A leucine on an exposed loop marks this site on translation initiation factor IF-1 from Candidatus Nasuia deltocephalinicola, with two arginines on the strand that follows it. The binder was an antibody Fv.

Target sequence: MYNKSDIINKKKGLKTSEAKVIECLPGNIYKVLLKNNKNPITGYLSGNMVRNYIKLIKDDIVIVEFSLLDSNRCRIVFRK

Starting design: VH: QVQLQESGPGLVKPSETLSLTCTVSGFPVNPGSLHWVRQAPGKGLEWLGVILDNGKKHYNTPFTSRLTISVDTSKNQFSLKLSSVTAADTAVYYCARSELGSFDHWGQGTLVTVSS VL: EIVLTQSPDFQSVTPKEKVTITCRASQSVGDDLHWYQQKPDQSPKLLIKHADLLQSGIPSRFSGSGSGTDFTLTINSLEAEDAATYYCQQAYEPPVTFGQGTKLEIK

The two are predicted to dock like this:
């Protein structure tokens, strides 16, 4: 469950935040942890990252993108 | 593996409440973001609203006073109630699941006719 | 509310030809634009998600492109079974909206 203060802005589907990869799952799926949040959420690699064969590892810092229509999922759009 | 099935009466009288249930299978509990979408005969698709897996709801503006979406996780069902219906509410009603904005699973649809 | 306008509303097409359908959004939706096929008396079926990602199980003759406000669905070599109505859809912000639809018929 996310606290709205932890999600930052809820008005647009392009809100982004920094997160850390804490677990790698099959299928280009990852558990990521937002700053100041104890509950990981499920992150999916963006199509662009999949097409470029990006593979993440634990402790990678990523930028994630949220949708107002998904409370427990995000897209991973950039690896720092 | 996710499957959605709409059920409910096909005929509703004007001024009454339209009530539909969507049964979700292929996973045992809260199936993510669940939507109702309708399509009047010969017309396009119209989004009605969503319930997220955290319980938050969004309703399309014309329906905010008449629409209730709810979930029963113990039965893997979510429901639609649309009050004070008129002939303009005659449509095929779909339940659908979204993943990151796209509707990847749809029920088969059920026609609801509003008529005396 | 984001309005999606499709073009054309209707197209009659010879088999094996290339078909292009456009969707224009009244404001930017990034890549949060998705395409569906709907045959008579059937549910919509997801074809393309996030502008250009082909859904699993959809033939490779279907493709999508675009970002922001201008999007295109392409059927590279039309098959008879592709006669249907096609919709674009955005979920960039509520309310979720669909285009008005594009009906394709086979000549």
């Amino acid at each position: 469950m996310y606290n709205k203060s932890d999600i930052i802005n809820k008005k647009k589907g392009l809100k982004t935040s920094e997160a850390k990869v804490i677990e790698c799952l099959p299928g280009n799926i990852y558990k990521v942890l937002l700053k100041n949040n104890k509950n990981p959420i499920t992150g999916y690699l963006s199509g662009n990252m999949v097409r470029n064969y990006i593979k993440l590892i634990k402790d990678d810092i990523v930028i994630v993108e949220f949708s107002l229509l998904d409370s427990n999922r995000c897209r991973i759009v950039f690896r720092k | 593996q996710v499957q959605l099935q709409e059920s409910g009466p096909g005929l509703v009288k004007p001024s009454e409440t339209l009530s539909l249930t969507c049964t979700v299978s292929g996973f045992p509990v809260n199936p993510g973001s669940l939507h109702w979408v309708r399509q009047a005969p010969g017309k396009g698709l119209e989004w009605l609203g969503v319930i997220l897996d955290n319980g938050k709801k969004h309703y399309n503006t014309p329906f905010t006073s008449r629409l209730t979406i709810s979930v029963d996780t113990s039965k893997n069902q979510f429901s639609l109630k649309l009050s004070s219906v008129t002939a303009a509410d005659t449509a095929v009603y779909y339940c659908a699941r979204s993943e990151l904005g796209s509707f990847d699973h749809w029920g088969q649809g059920t026609l609801v006719t509003v008529s005396s | 509310e984001i309005v999606l306008t499709q073009s054309p509303d209707f197209q009659s097409v010879t088999p094996k030809e290339k078909v292009t359908i456009t969707c224009r959004a009244s404001q930017s939706v990034g890549d949060d634009l998705h395409w569906y096929q709907q045959k008579p008396d059937q549910s919509p079926k997801l074809l393309i998600k996030h502008a250009d990602l082909l859904q699993s199980g959809i033939p490779s003759r279907f493709s999508g492109s675009g970002s922001g406000t201008d999007f295109t669905l392409t059927i590279n070599s039309l098959e008879a079974e592709d006669a249907a109505t096609y919709y674009c859809q955005q979920a960039y912000e509520p309310p979720v909206t669909f285009g008005q639809g594009t009906k394709l018929e086979i000549k």

Every structure and effect reported here was computed by a predictive model, and none was measured. Numbering is sequential along each chain rather than by an antibody scheme.

At the start, heavy-chain S33 and L52 met that leucine, target L69, while heavy-chain L100 lay against target Y44, R73, C74 and R75. Light-chain D31 and D52 formed salt bridges with target R75 and R51, respectively. Each round modified the baseline, meaning the best design up to then.

## Round 1

Heavy-chain D53→N/K56→Y seemed to hurt predicted binding. In CDR-H2, D53 had hydrogen-bonded to target S71 and N72, while K56 had no stable partner. The variant could not be placed reliably, so its contacts offered no explanation, and the pair was dropped.

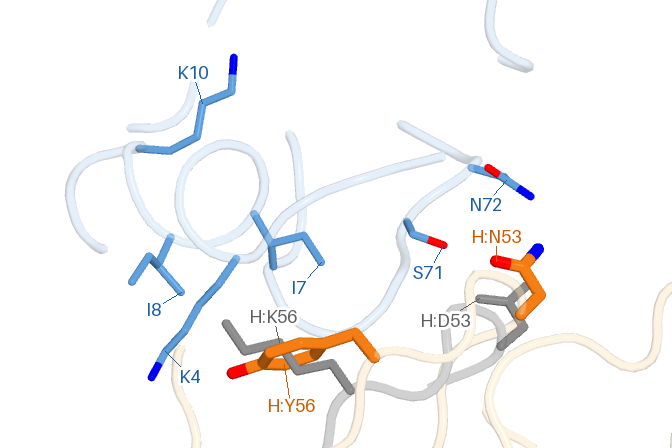
Heavy-chain D53→N/K56→Y with target K4, I7, I8, K10, S71 and N72, showing old side chains in gray, new ones in orange and target residues in blue. In every panel, a dashed line is a polar contact in that particular model; a bond that most other predictions lack is treated as absent in the text.

## Round 2

The heavy-chain E99→L/light-chain E93→K variant was predicted to bind better than the baseline. In CDR-H3, E99 had only grazed target Y44 and D70, whereas L99 packed against R73. Light-chain position 93 lost its faint contact with target K11 and K12. Replacing an acid near target D70 with a nonpolar side chain may have helped, though neither substitution was tested alone. Both were carried forward.

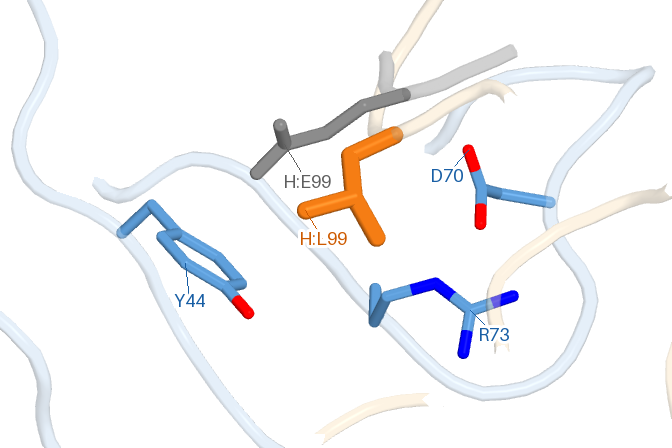
Heavy-chain E99→L with target Y44, D70 and R73.

## Round 3

With heavy-chain L52→F/light-chain A91→I swapped in, the Fv ended up a far weaker predicted binder. L52 had rested on target L69 and S71, and A91 had brushed S67 and L69. Crowding around this loop is plausible, but no dependable pose emerged to show it. The baseline stood.

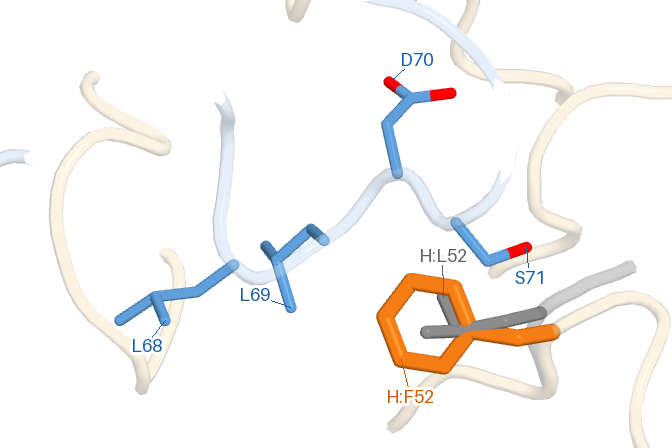
Heavy-chain L52→F, laid onto the earlier design's pose, with target L68, L69, D70 and S71.

## Round 4

Light-chain L53→D appeared to help modelled binding. The CDR-L2 leucine had simply packed against target G47, in a helix. Aspartate kept that contact and added a hydrogen bond to the glycine's backbone, while light-chain D52 gained a backbone hydrogen bond to target R51. An acid probably suits this spot, with accessible backbone and an arginine nearby. Despite some contacts lost elsewhere, this became the baseline.

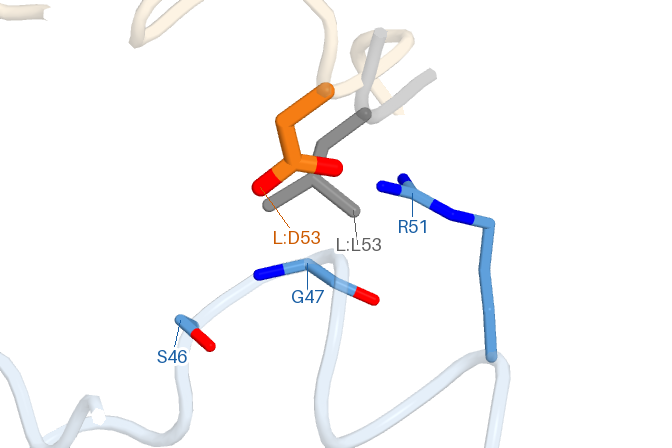
Light-chain L53→D with target S46, G47 and R51.

## Round 5

The heavy-chain L52→W/light-chain Y92→M variant was compared with the baseline, and its computed binding was worse. W52 still covered target L69 and added a hydrogen bond to the L68 backbone. M92 retained target L14 but lost the tyrosine's packing and hydrogen bond at G13, and heavy-chain N54 left target S71. The cost could not be assigned to either substitution, and neither was kept.

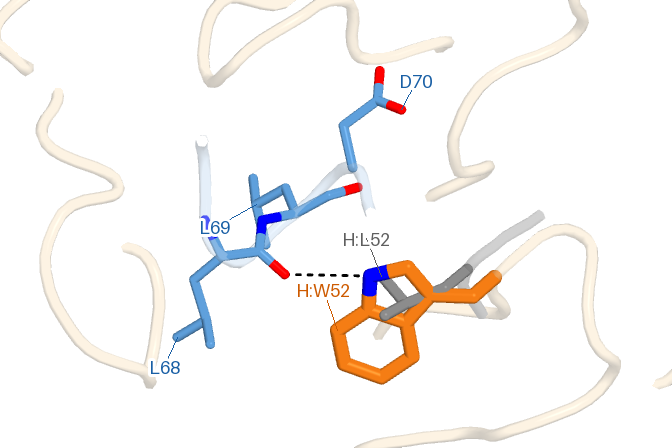
Heavy-chain L52→W with target L68, L69 and D70.

## Round 6

Swapping in light-chain Y92→A left predicted binding about level with the baseline. Alanine gave up the contacts with target G13 and L14 and only skimmed L68, while heavy-chain H35 reached target L69. The CDR-L3 tyrosine apparently contributed less than its contacts suggested, although it stayed in the baseline.

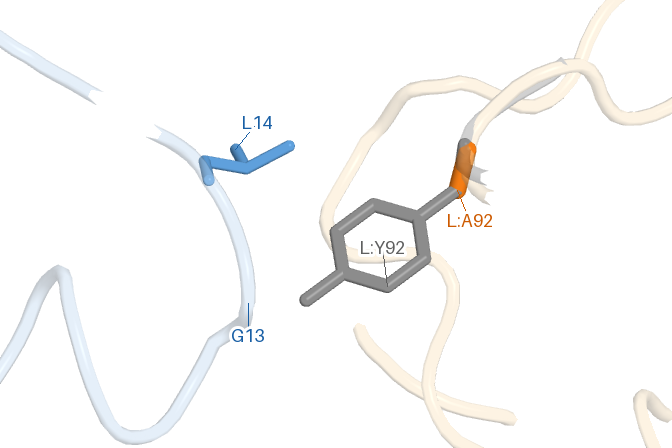
Light-chain Y92→A with target G13 and L14.

## Round 7

Heavy-chain L99→Q/L100→D seemed to damage predicted binding severely. Together these leucines had covered target Y44, D70 and the strand from R73 to R75, and the variant had no credible pose. Polar replacements probably sacrificed packing on the tyrosine ring and arginine stems, and D100 may also have repelled target D70. Both leucines stayed.

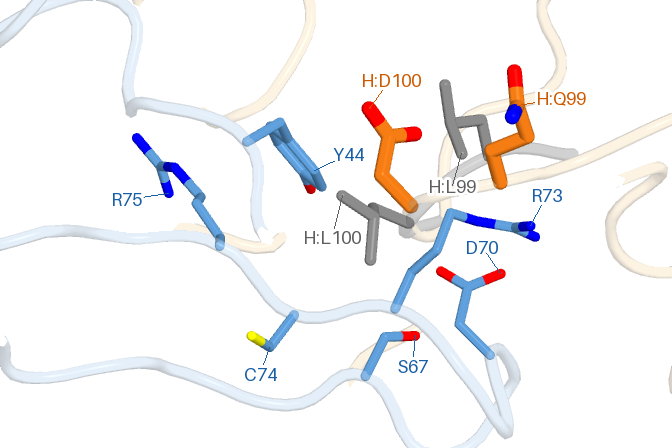
Heavy-chain L99→Q/L100→D with target Y44, D70, R73, C74 and R75.

## Round 8

For light-chain A91→V/V96→T, modelled binding was judged far worse than the baseline's. Both original residues had lightly touched target L69. V91 now pressed against it, while T96 made no lasting contact. Heavy-chain L100 lost its packing on target D70, and light-chain D32 approached the like-charged target E65. Extra bulk at position 91 may have shifted the fit. The pair was discarded.

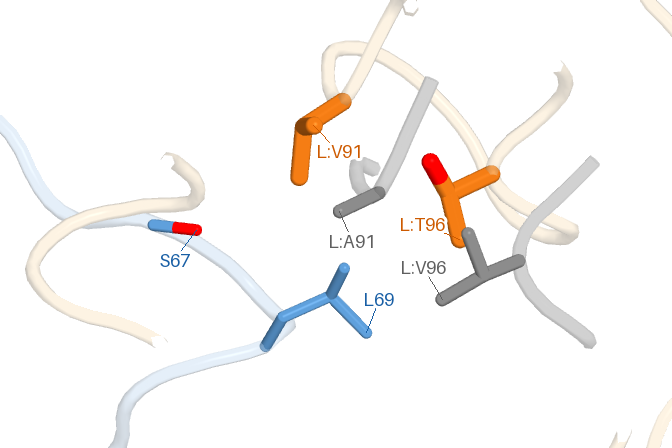
Light-chain A91→V/V96→T with target S67 and L69.

## Round 9

With heavy-chain N30→T/G32→F in place, the Fv was expected to bind much like the baseline. In CDR-H1, T30 lost marginal contacts with target N72 and R73. F32 packed on R73, which glycine had hardly reached, and the heavy-chain P31 backbone hydrogen-bonded to it. Heavy-chain L99 lost that same arginine, however, perhaps offsetting the gains. Neither substitution was adopted.

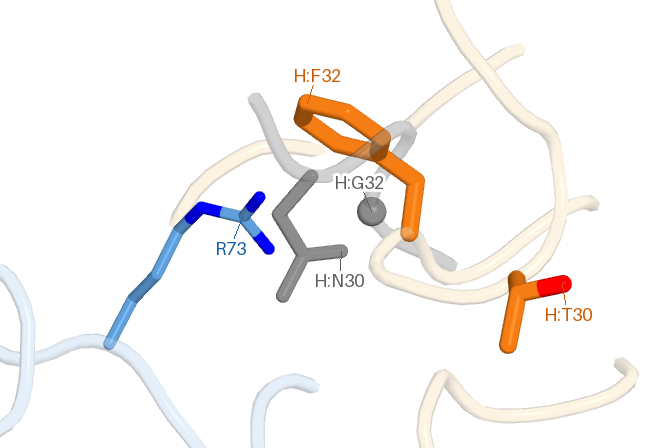
Heavy-chain N30→T/G32→F with target R73, the old binder laid onto the new pose.

## Round 10

Heavy-chain D53→N/light-chain P94→L seemed not to matter for predicted binding. N53 kept the hydrogen bond to the target S71 backbone, lost the one to its side chain, and packed against D70 and S71. L94 sat on target L68 as proline had. The charge at heavy-chain 53 looked dispensable here, hinting that K56→Y contributed to the round 1 loss, though the backgrounds differed. The baseline was unchanged.

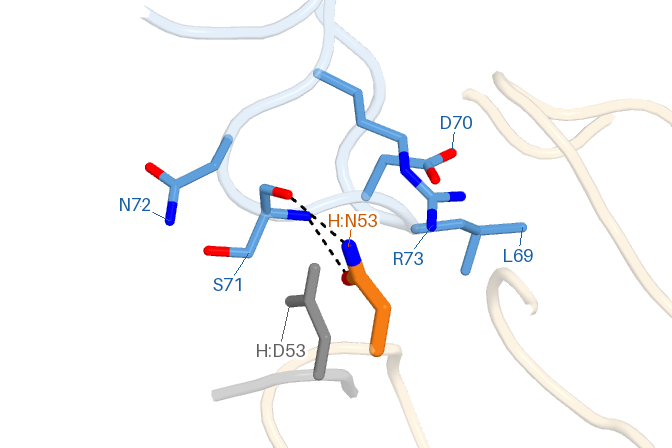
Heavy-chain D53→N with target L69 through R73.

## Round 11

The heavy-chain N30→T/light-chain Q55→H variant was rated about equivalent to the baseline in computed binding. T30 again let go of target N72 and R73, and light-chain position 55 had no steady contact before or after. Both positions appeared peripheral, and the pair was left out.

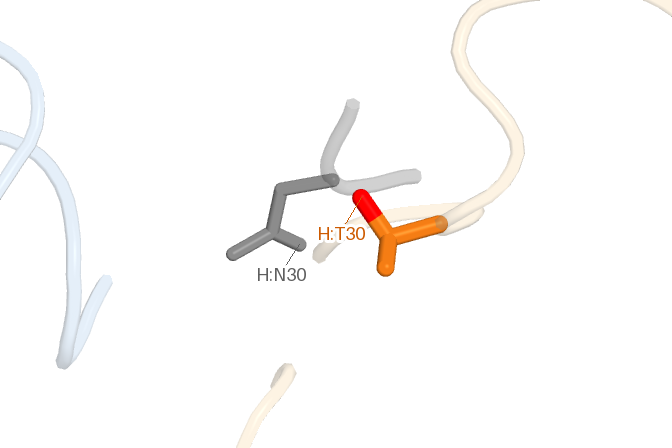
Heavy-chain N30→T, the old binder laid onto the new pose, with no target residue near enough to draw.

## Round 12

Putting in heavy-chain S33→Y produced a much weaker predicted binder. Serine had hydrogen-bonded to the target L69 backbone. Tyrosine traded that bond for packing on L69, D70 and R73, and heavy-chain N54 lost target S71. The added surface apparently could not replace a small, well-placed hydroxyl, and S33 remained.

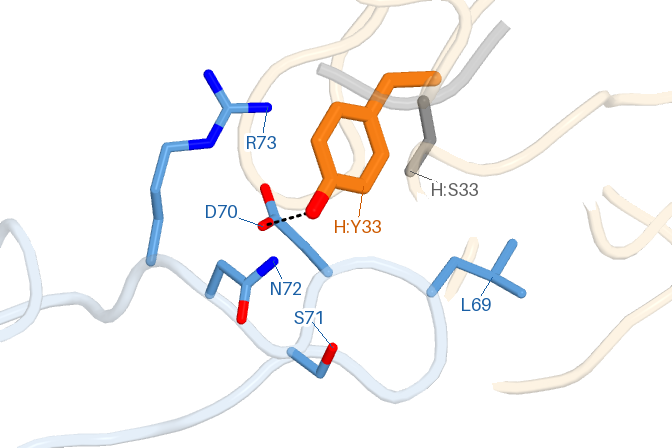
Heavy-chain S33→Y with target L69 through R73.

## Round 13

Light-chain A91→W appeared to hurt modelled binding badly. Alanine had just reached target L69, and with tryptophan no reliable pose was found. This single substitution, alongside the paired isoleucine and valine results, suggested that the position has room only for a small side chain. Alanine was retained.

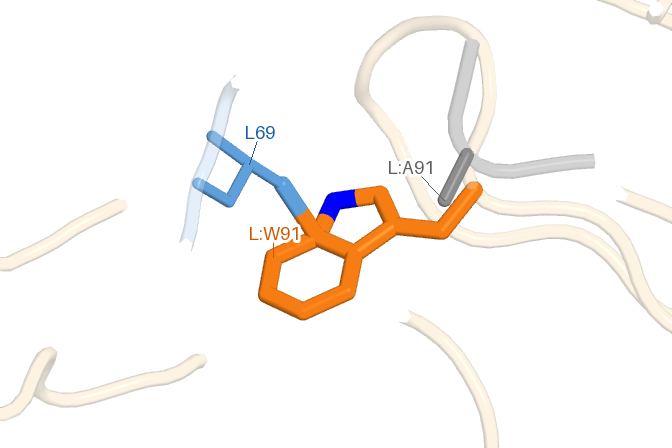
Light-chain A91→W with target L69.

## Round 14

Set against the baseline, heavy-chain L100→M/light-chain D31→F had far worse predicted binding. M100 kept most of the leucine's contacts but exchanged target Y44 for F66 and S67. In CDR-L1, F31 lost the salt bridge to target R75 and merely brushed K11 and E65. Either loss could explain the drop, and both substitutions were rejected.

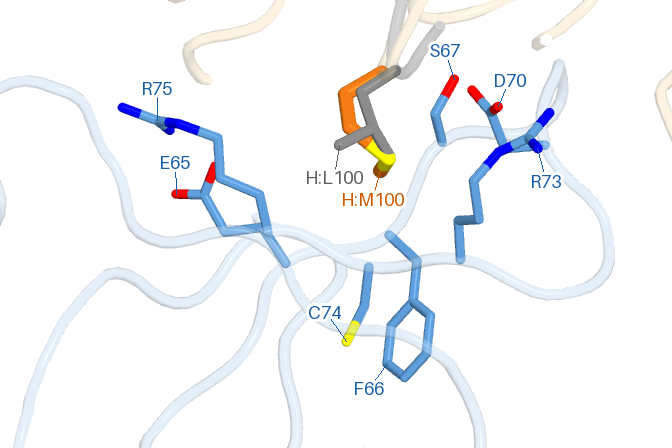
Heavy-chain L100→M with target F66, S67, D70, R73, C74 and R75.

## Round 15

With light-chain V29→K swapped in, expected binding stayed about the same. Valine had only grazed target L14 and lysine found no regular partner, so little seemed to be at stake. The baseline kept valine.

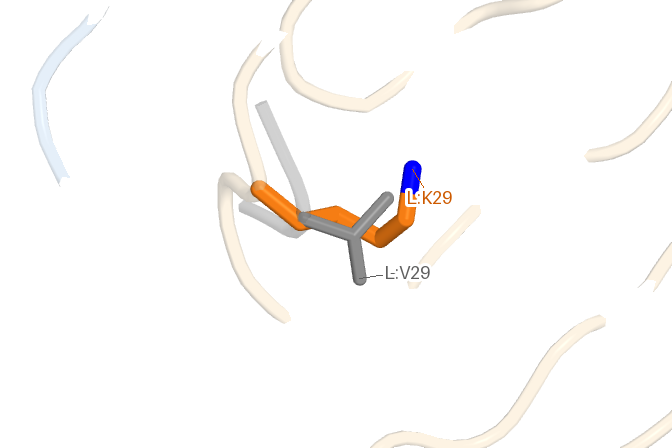
Light-chain V29→K, with no target residue close enough to draw.

## Round 16

Heavy-chain G32→L/S98→K seemed to weaken predicted binding greatly. Both original residues had lightly touched target R73, and S98 also bordered L69 and D70. A long, positive lysine might crowd that loop or repel the arginine, but without a trustworthy pose this remained conjecture. The pair was dropped.

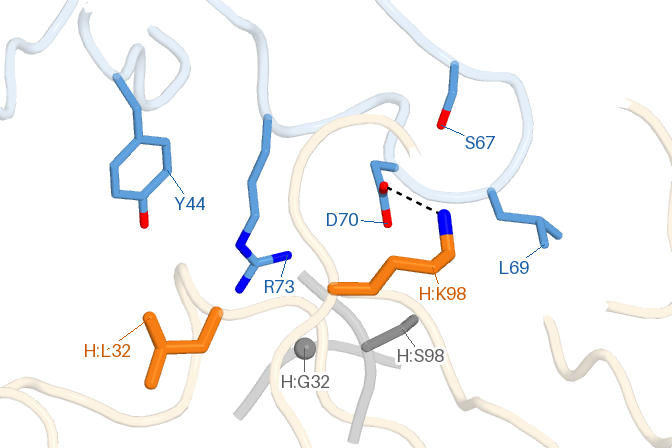
Heavy-chain G32→L/S98→K with target Y44, S67, L69, D70 and R73.

## Round 17

The heavy-chain P31→S/G32→F variant was judged better than the baseline in predicted binding. Both positions had scarcely reached target R73. Now the S31 backbone hydrogen-bonded to it and F32 packed against it, while heavy-chain L99 lost that contact. Heavy-chain H35 and light-chain A91 also closed on target L69. F32 had made similar contacts without benefit in round 9, so serine's flexibility, or keeping N30, may have mattered. Both substitutions were kept.

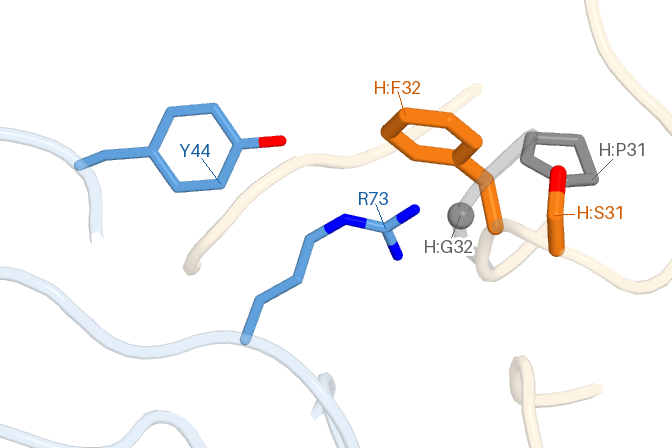
Heavy-chain P31→S/G32→F with target Y44 and R73.

## The resulting design

The best design overall came from round 17: VH: QVQLQESGPGLVKPSETLSLTCTVSGFPVNSFSLHWVRQAPGKGLEWLGVILDNGKKHYNTPFTSRLTISVDTSKNQFSLKLSSVTAADTAVYYCARSLLGSFDHWGQGTLVTVSS VL: EIVLTQSPDFQSVTPKEKVTITCRASQSVGDDLHWYQQKPDQSPKLLIKHADDLQSGIPSRFSGSGSGTDFTLTINSLEAEDAATYYCQQAYKPPVTFGQGTKLEIK

It carried heavy-chain P31→S/G32→F/E99→L and light-chain L53→D/E93→K. Its interface was modelled with confidence, and its predicted binding was far better than the starting design's.

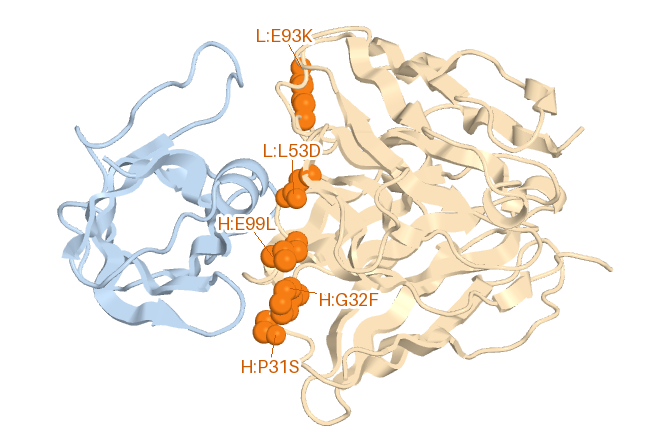
The whole final complex, with the target pale blue, the binder pale orange and side chains that differ from the start as orange spheres.

## What the target wants

The predictions favored a close fit around target L69, with a small hydrogen-bonding serine at heavy-chain 33, leucine at heavy-chain 52 and alanine at light-chain 91. Over target Y44 and the R73 to R75 strand, they favored nonpolar packing from heavy-chain L99 and L100, joined by aromatic F32 when paired with S31. On the light chain, the preferred design used acids, with D31 facing target R75, D52 facing R51 and D53 bonding to the G47 backbone.

Heavy-chain 30 and light-chain 29, 55, 92 and 94 each accepted a substitution with little predicted effect. The clearest things to avoid were bulky residues at light-chain 91 and heavy-chain 33. Paired substitutions also argued, less directly, against polar replacements for the CDR-H3 leucines, lysine at heavy-chain 98 and removal of the acid facing target R75.